User: A tryptophan sits among the helices of this site on FliT, a flagellar protein from Gammaproteobacteria.

The target: MNASTGWEPQIKQFRLLSMEMLELAQAGEWETVTEWEVKRRVLLDELFQAPLPVEFAPLLKDAVEITLANDAQVQELARTEMNKLSDKLRALRQGRRALSAYHDS

The starting nanobody: QVKLEESGGGLVQAGGSLRLSCAASGSISDIHAMGWFRQAPGKEREFVADILRRSGSTYYADSVKGRFTIYRDNYKNTVYLQMNSLKPEDTAVYYCNAWIFREVQQYWGQGTQVTVSS

Computed backbone of the complex, before any changes:
Amino acid sequence: MNASTGWEPQIKQFRLLSMEMLELAQAGEWETVTEWEVKRRVLLDELFQAPLPVEFAPLLKDAVEITLANDAQVQELARTEMNKLSDKLRALRQGRRALSAYHDS
Amino acid sequence: QVKLEESGGGLVQAGGSLRLSCAASGSISDIHAMGWFRQAPGKEREFVADILRRSGSTYYADSVKGRFTIYRDNYKNTVYLQMNSLKPEDTAVYYCNAWIFREVQQYWGQGTQVTVSS
């Protein structure tokens, strides 16, 4: 933990990024979701370089619980979007094959 | 560059109410979240509440839940903290802060004193 940054501001930023990621996913802003995920991962790596002081455990617990709940929703939104794209690609590939057979005939 | 300007502090009796304001100026389109911290004499600065600029989603410290309400204006450049049922323990300098997630950067105001007498 970087002592000059402080525990509470870092835990707050972690929670805020997690909340914003869900809002962005719901808005379909997936590139920005990826950007925030990278920033959050860097923040988590920094946060856990030192032992967590006991007075901040409840705050971190809350942040983690919010993050896990929000990430589950983000993952479901991502899975749904990937299924839609996979269906569209399959339909396009089937259509291209049909057109190629038609034109060759 | 973001500048934050707090107002609304003062002296109030226990059980009373105050509303703090924080106006942001400068590069405000870059702000993703705004909030409040407080610092009592001899204590560490502690989180009070924050609000996401885009969605208006809020989060509160346990010590103020049900008594304090954070909200923003329609342009999302001024944030308010409505403080009800004030206790002497709420006495502190209240600092506004703002976050820019792209730079992992935060800005602080100069603070406004809230004093709650018994």
């Amino acid at each position: 933990m970087n002592a000059s940054t402080g525990w509470e501001p870092q835990i707050k930023q972690f929670r805020l990024l997690s909340m914003e990621m869900l809002e962005l996913a719901q808005a379909g802003e997936w590139e920005t979701v990826t950007e925030w995920e990278v920033k959050r991962r860097v923040l988590l790596d920094e946060l856990f370089q030192a032992p967590l002081p006991v007075e901040f455990a409840p705050l971190l617990k809350d942040a983690v619980e919010i993050t896990l709940a929000n990430d589950a929703q983000v993952q479901e939104l991502a899975r749904t979007e990937m299924n839609k794209l996979s269906d569209k690609l399959r339909a396009l590939r089937q259509g291209r094959r049909a057109l190629s057979a038609y034109h060759d005939s | 560059q973001v500048k934050l300007e707090e107002s609304g502090g003062g002296l109030v009796q226990a059980g009373g109410s105050l509303r703090l304001s924080c106006a942001a100026s400068g590069s405000i389109s870059d702000i993703h979240a705004m909030g409040w911290f407080r610092q009592a004499p001899g204590k560490e600065r502690e989180f009070v509440a924050d609000i996401l600029r885009r969605s208006g989603s809020t989060y509160y410290a346990d010590s103020v839940k049900g008594r304090f309400t954070i909200y923003r204006d329609n342009y999302k450049n001024t944030v308010y903290l409505q403080m009800n049922s004030l206790k002497p323990e709420d006495t502190a300098v209240y600092y506004c802060n703002a976050w820019i997630f792209r730079e992992v950067q935060q800005y602080w105001g100069q603070g406004t004193q809230v004093t709650v007498s018994s």

How do they meet?

Model: That tryptophan, the target's W36, touches the binder's H32, F101 and R102. Nearby, the target's L16, L17 and M19 form a greasy strip bordered by charges, including K12, R15, E20, E23 and E35. Numbering is sequential along each chain, not an antibody scheme. All structures and binding changes here are a model's predictions, not observations. Each mutant is compared with the parent, the best design so far.

User: What does D50L+L52F+S57L+Y59W do to the binder?

Model: Computed binding goes down sharply, and no reliable pose emerges. In the parent's CDR2, D50 forms a salt bridge with the target's R15, Y59 hydrogen-bonds to its D62, L52 rests on its M19, and S57 is marginal. The greasier set may sacrifice needed polar pairings.

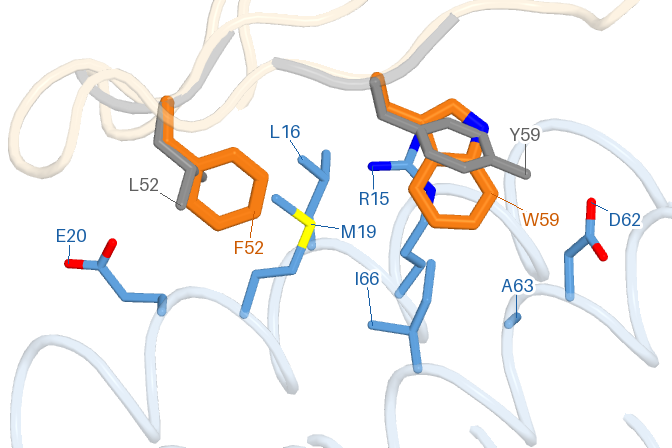
Y59W and L52F laid onto the parent's pose near target R15, M19 and D62, with old side chains gray, new ones orange and target residues blue. The close-ups each come from a single predicted structure, whose polar contacts are dashed; a bond that most other predictions lack is treated as absent in the text.

User: And R54L+Y59W+W99L+R102Y?

Model: Predicted affinity falls steeply, leaving the placement uncertain. R54 only grazes the target, but in CDR3, W99 covers the target's K12, Q13 and L16, and R102 pairs with its E35. With Y59 also replaced, no single change can be blamed.

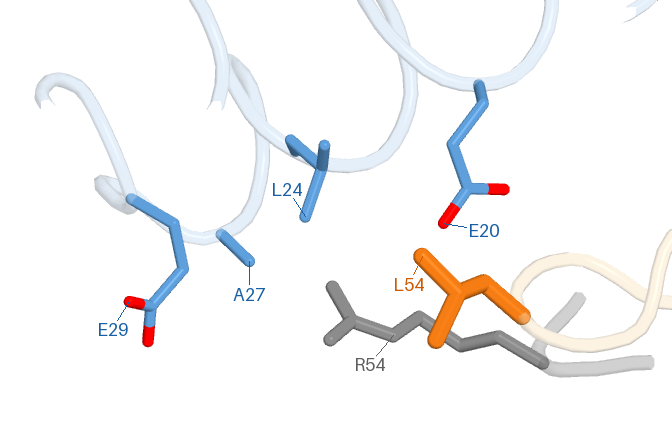
R54L laid onto the parent's pose near target E20, L24, A27 and E29.

User: What about D50T+S55G+N97D?

Model: Computed binding goes down, and the nanobody sits differently. D50's salt bridge, S55's contact with the target's E23 and N97's hydrogen bond to its K12 all vanish. None of the replacements finds a steady partner.

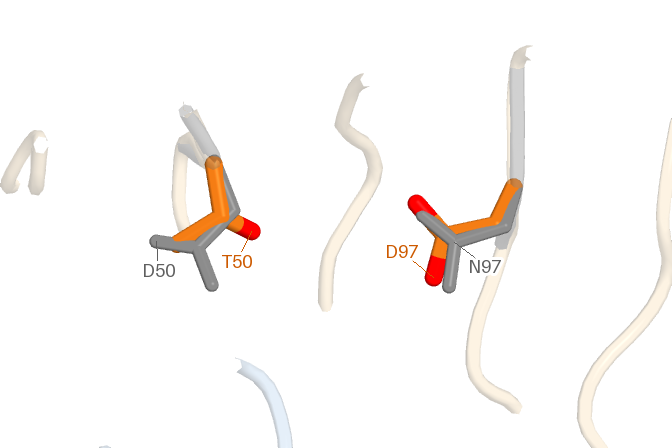
D50T and N97D, with the old binder laid onto the new pose.

User: How does D50H+R54Y+Y59F fare?

Model: There is a large fall in predicted affinity, with no dependable pose. Histidine lacks the negative charge that suits the target's R15, and phenylalanine lacks tyrosine's hydrogen-bonding hydroxyl. Either loss could matter.

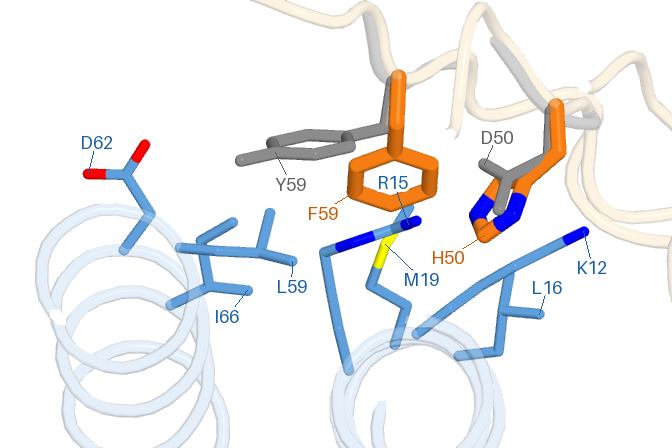
D50H and Y59F laid onto the parent's pose near target R15, D62 and I66.

User: And L52I+Y59F+N97R?

Model: Predicted affinity falls. The binder relocates: I52 and F59 meet the target's D45, and R97 bonds to the backbone of its F48. Arginine may be unwelcome beside the target's positive K12, N97's former partner.

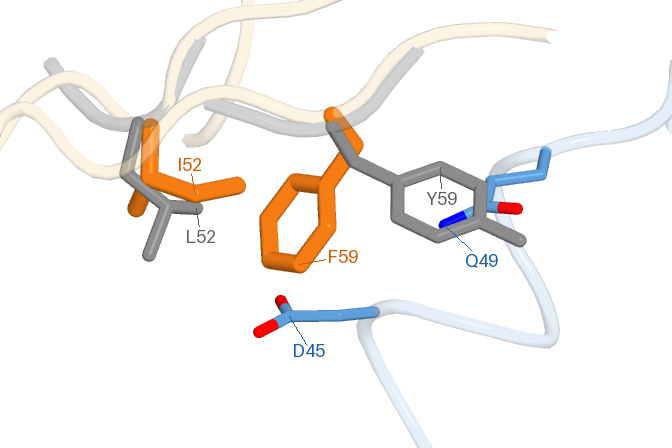
Y59F and L52I near target D45 and Q49, with the old binder laid onto the new pose.

User: What happens with D50R+S55K+Y59S?

Model: Computed binding goes down, again in another pose. R50 pairs with the target's D45, S59 bonds to its Q49, and K55 lands near its like-charged R41. Reversing the charge that faced the target's R15 plausibly drives the move.

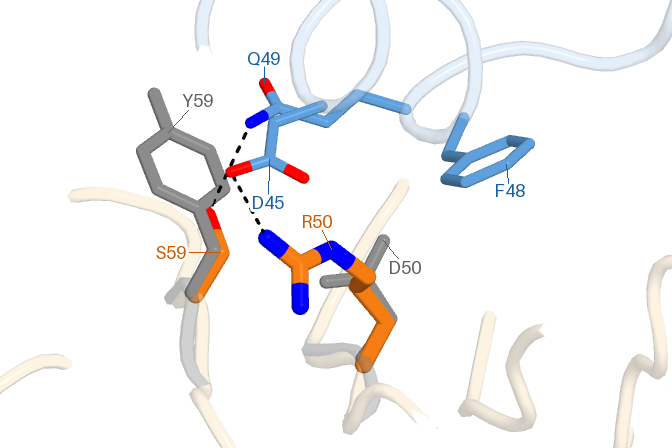
D50R and Y59S near target D45, F48 and Q49, with the old binder laid onto the new pose.

User: What about L52M+Y59V+F101L?

Model: Predicted affinity falls a long way, and the pose is unresolved. The parent's Y59 lies against the target's R15 and I66, and F101 against its L16, L17, E20 and W36. Both rings go at once, so their roles cannot be separated.

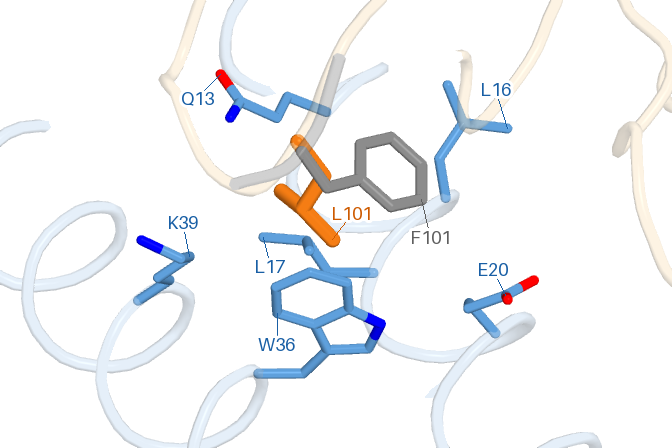
F101L laid onto the parent's pose near target L16, L17, E20 and W36.

User: And G56S+F101L+V104S?

Model: Computed binding goes up, making this the parent. L101 leaves the target's W36 but keeps its L16, L17 and E20, and adds a backbone hydrogen bond to its Q13. S104 trades packing on the target's K39 for another bond to Q13. S56 has no steady partner, and the binder's framework F47 loses its contacts. The new bonds may explain the gain, and leucine at 101 is evidently tolerable.

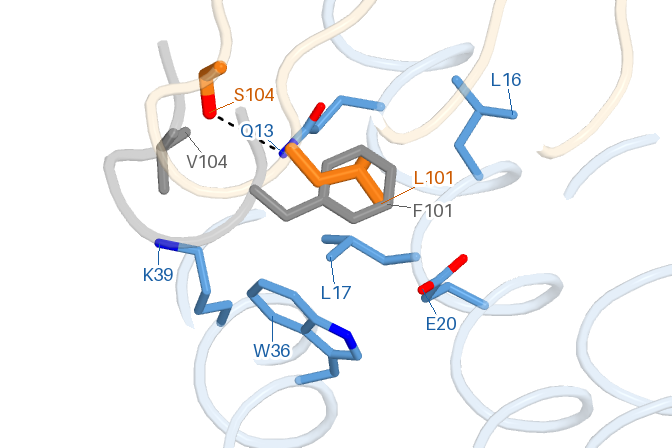
F101L and V104S near target Q13, L16, L17 and K39.

User: How does N97L+S104N+Q106M do?

Model: Down goes computed binding, by a wide margin, with no trustworthy pose. Leucine cannot reproduce N97's hydrogen bond to the target's K12, and asparagine may not fit where S104 meets its Q13. Q106 only brushed the target's P9.

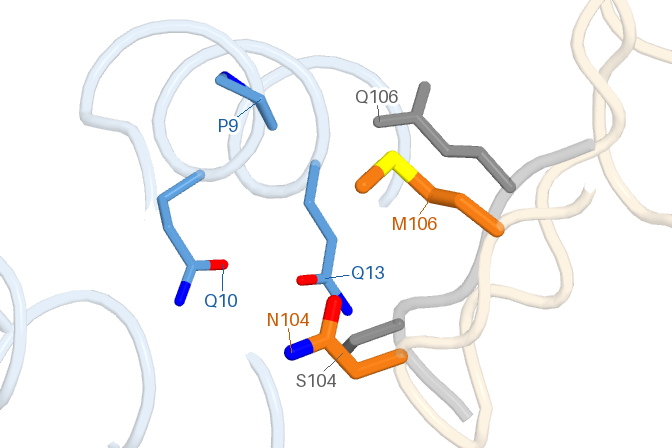
S104N and Q106M near target P9, Q10 and Q13.

User: What about W99Y+L101F+R102A+S104D?

Model: Predicted affinity falls sharply. Y99 keeps most of tryptophan's contacts, F101 regains the target's W36, and the binder's F47 re-engages. However, A102 loses the target's E35 and W36, and the bonds from 101 and 104 to its Q13 disappear. Restored packing apparently cannot offset those losses.

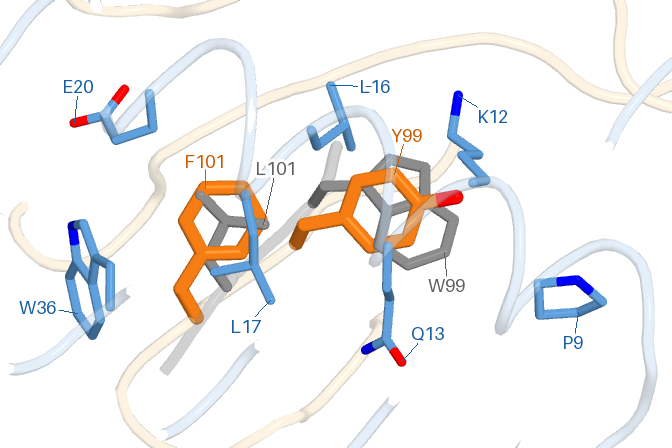
L101F and W99Y near target K12, Q13, L16 and W36.

User: And H32N+R53W+S55G?

Model: Predicted affinity rises, and these changes carry forward. In CDR1, N32 swaps histidine's packing on the target's W36 for a hydrogen bond to its E20. W53 has no steady contact, while G55 gives up a bond to the target's E23. The target's K39 now bonds to S104 and the L101 backbone instead of the R102 backbone, and L101 loses its bond to the target's Q13. An amide suits a glutamate neighbour, though N32's share is not isolated.

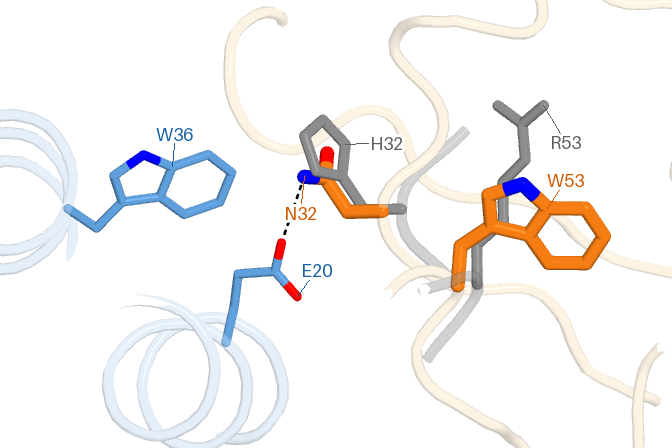
H32N and R53W, with target E20 and W36.

User: What does D50V+Y59W+R102M do?

Model: Computed binding goes down heavily, without a credible pose. This parent's D50 pairs with the target's K12 and R15, and R102 with its E35. Neutral replacements can form none of those salt bridges, and Y59's hydroxyl goes too.

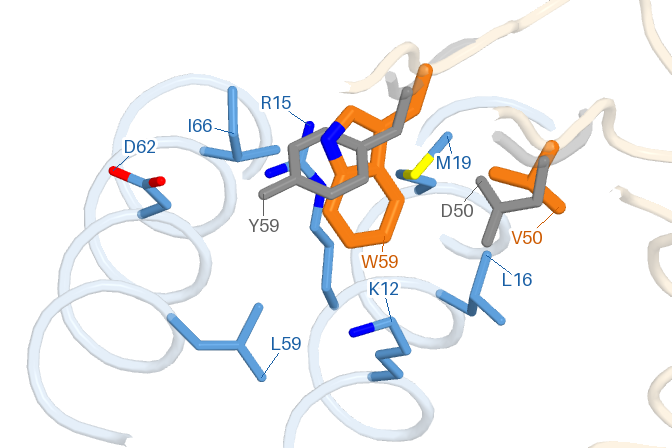
Y59W and D50V near target K12, R15, D62 and I66.

User: And S57G+L101N+S104G?

Model: A steep fall in predicted affinity follows, and the pose is uncertain. The glycines remove hydroxyls that bond to the target's E23, Q13 and K39. Polar asparagine probably also suits the target's L16, L17 and W36 less than leucine does.

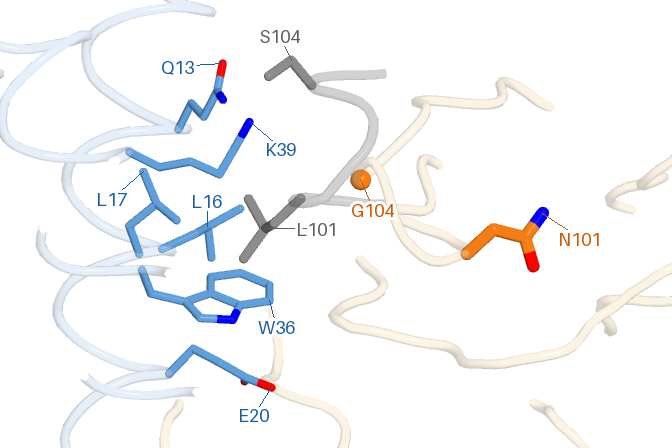
L101N and S104G laid onto the parent's pose near target Q13, L16, L17 and K39.

User: What about G55N+S57K+W99R+L101F?

Model: Computed binding goes far down, with no settled placement. S57's hydroxyl for the target's E23 is gone, and arginine at 99 would put positive charge beside its K12 and greasy L16, a likely mismatch.

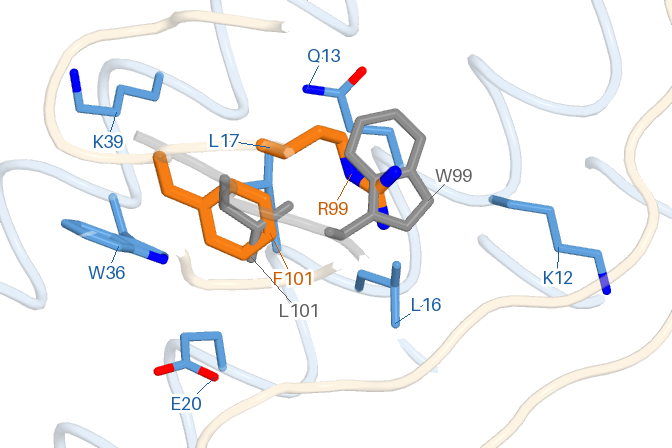
L101F and W99R near target K12, L16, L17 and W36.

User: How does I28V+M34V+W99M+Q106E fare?

Model: Computed binding goes up, so this becomes the parent. E106 forms a salt bridge with the target's K12, which D50 releases. The slimmer M99 keeps the target's Q13 and L16 but leaves its P9 and K12, perhaps making room for that pairing. Neither valine makes steady contact. The gain comes despite the binder's D62 approaching the target's like-charged D62.

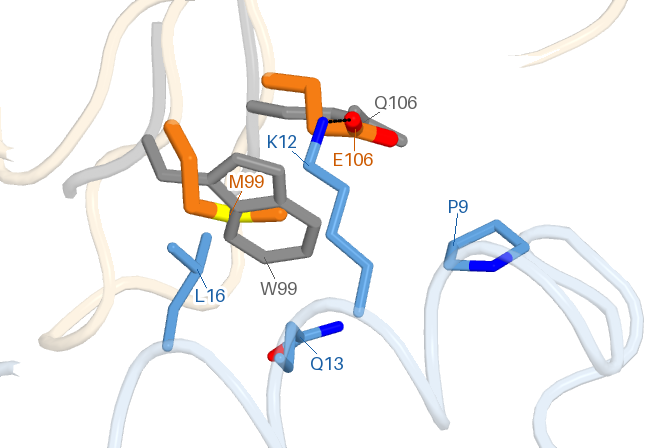
W99M and Q106E near target P9, K12, Q13 and L16.

User: And L52I+G55V+Y59H?

Model: Predicted affinity falls greatly. I52 keeps the target's M19 but exchanges its E23 for E20, while V55 takes up E23. H59 still bonds to the target's D62 but no longer packs against it or the target's L59. Farther away, R102 loses the target's E35 and W36, which may be the greater cost.

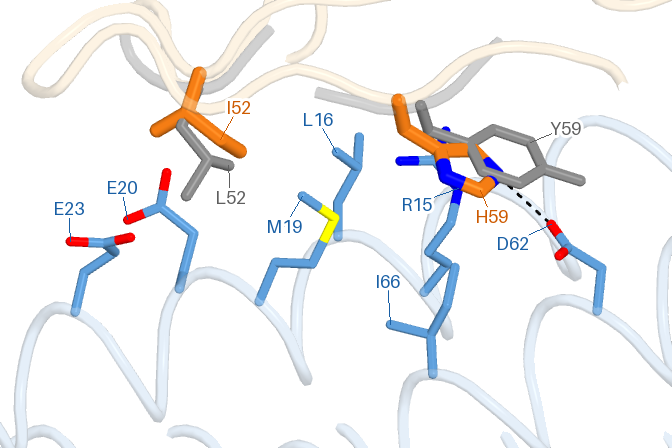
Y59H and L52I near target R15, M19, E20 and D62.

User: What happens with N32H+L52Q+N97W+L101Y?

Model: Computed binding goes down sharply as the pose shifts. H32 and Y101 both hydrogen-bond to the target's Q13 and E20. Yet Q52 leaves its M19, W97 merely leans on its K12 without N97's bond, and Y101 loses its L16 and L17, which H32 now touches. The added bulk may disturb the fit.

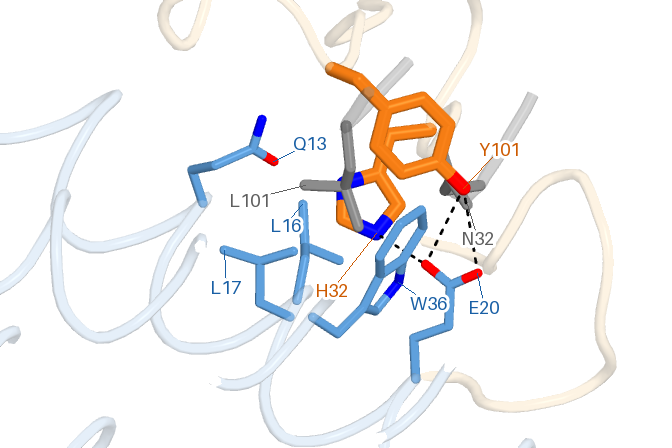
L101Y and N32H near target Q13, L16, E20 and W36.

User: And N32T+L52I+T58R+Y59R?

Model: Predicted affinity falls markedly. T32 touches the target's E20 without bonding to it, I52 keeps its M19 and E23, and R58 stays peripheral. R59 gains a salt bridge to the target's D62 but sits beside its positive R15. That repulsion and the lost bond at 32 may outweigh the new pairing.

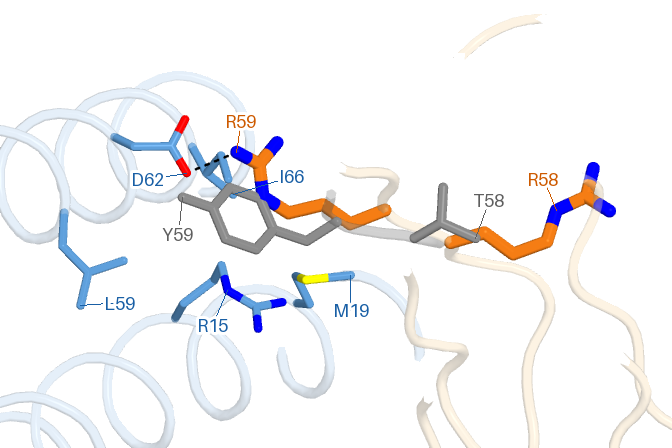
Y59R and T58R near target R15, M19 and D62.

User: Which design comes out best, and what does this target want?

Model: The best carries I28V+H32N+M34V+R53W+S55G+G56S+W99M+F101L+V104S+Q106E. Its predicted affinity is far above the start's, with a confidently modelled interface.

Its sequence: QVKLEESGGGLVQAGGSLRLSCAASGSVSDINAVGWFRQAPGKEREFVADILWRGSSTYYADSVKGRFTIYRDNYKNTVYLQMNSLKPEDTAVYYCNAMILRESQEYWGQGTQVTVSS

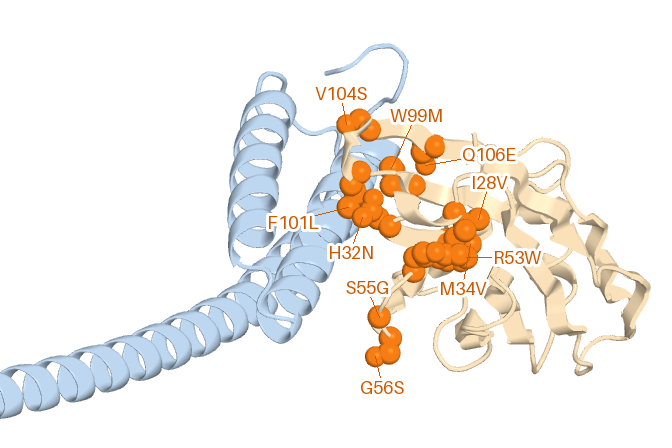
The whole final complex, target pale blue and binder pale orange, with side chains that differ from the start as orange spheres.

The predictions favor a hydrophobic centre ringed by matched polar partners. In the centre, the binder's A33, M99 and L101 cover the target's L16, L101 also reaches its L17 and W36, and L52 covers its M19. Large rings are not required at 99 or 101.

Around this, they favor acids at binder positions 50 and 106 for the target's R15 and K12, arginine at 102 for its E35, and tyrosine at 59 to lie on its R15 and I66 while bonding to its D62. Small hydrogen-bonding side chains complete the rim: N32 for the target's E20, S57 for its E23, N97 for its K12, and S104 for its Q13 and K39.

They disfavor positive charge near the target's K12 and R15, and stripping away those polar partners. Every mutant replacing the binder's D50, L52, Y59, N97 or R102 has lower computed binding, though changes always come in groups, so each position's importance remains an inference.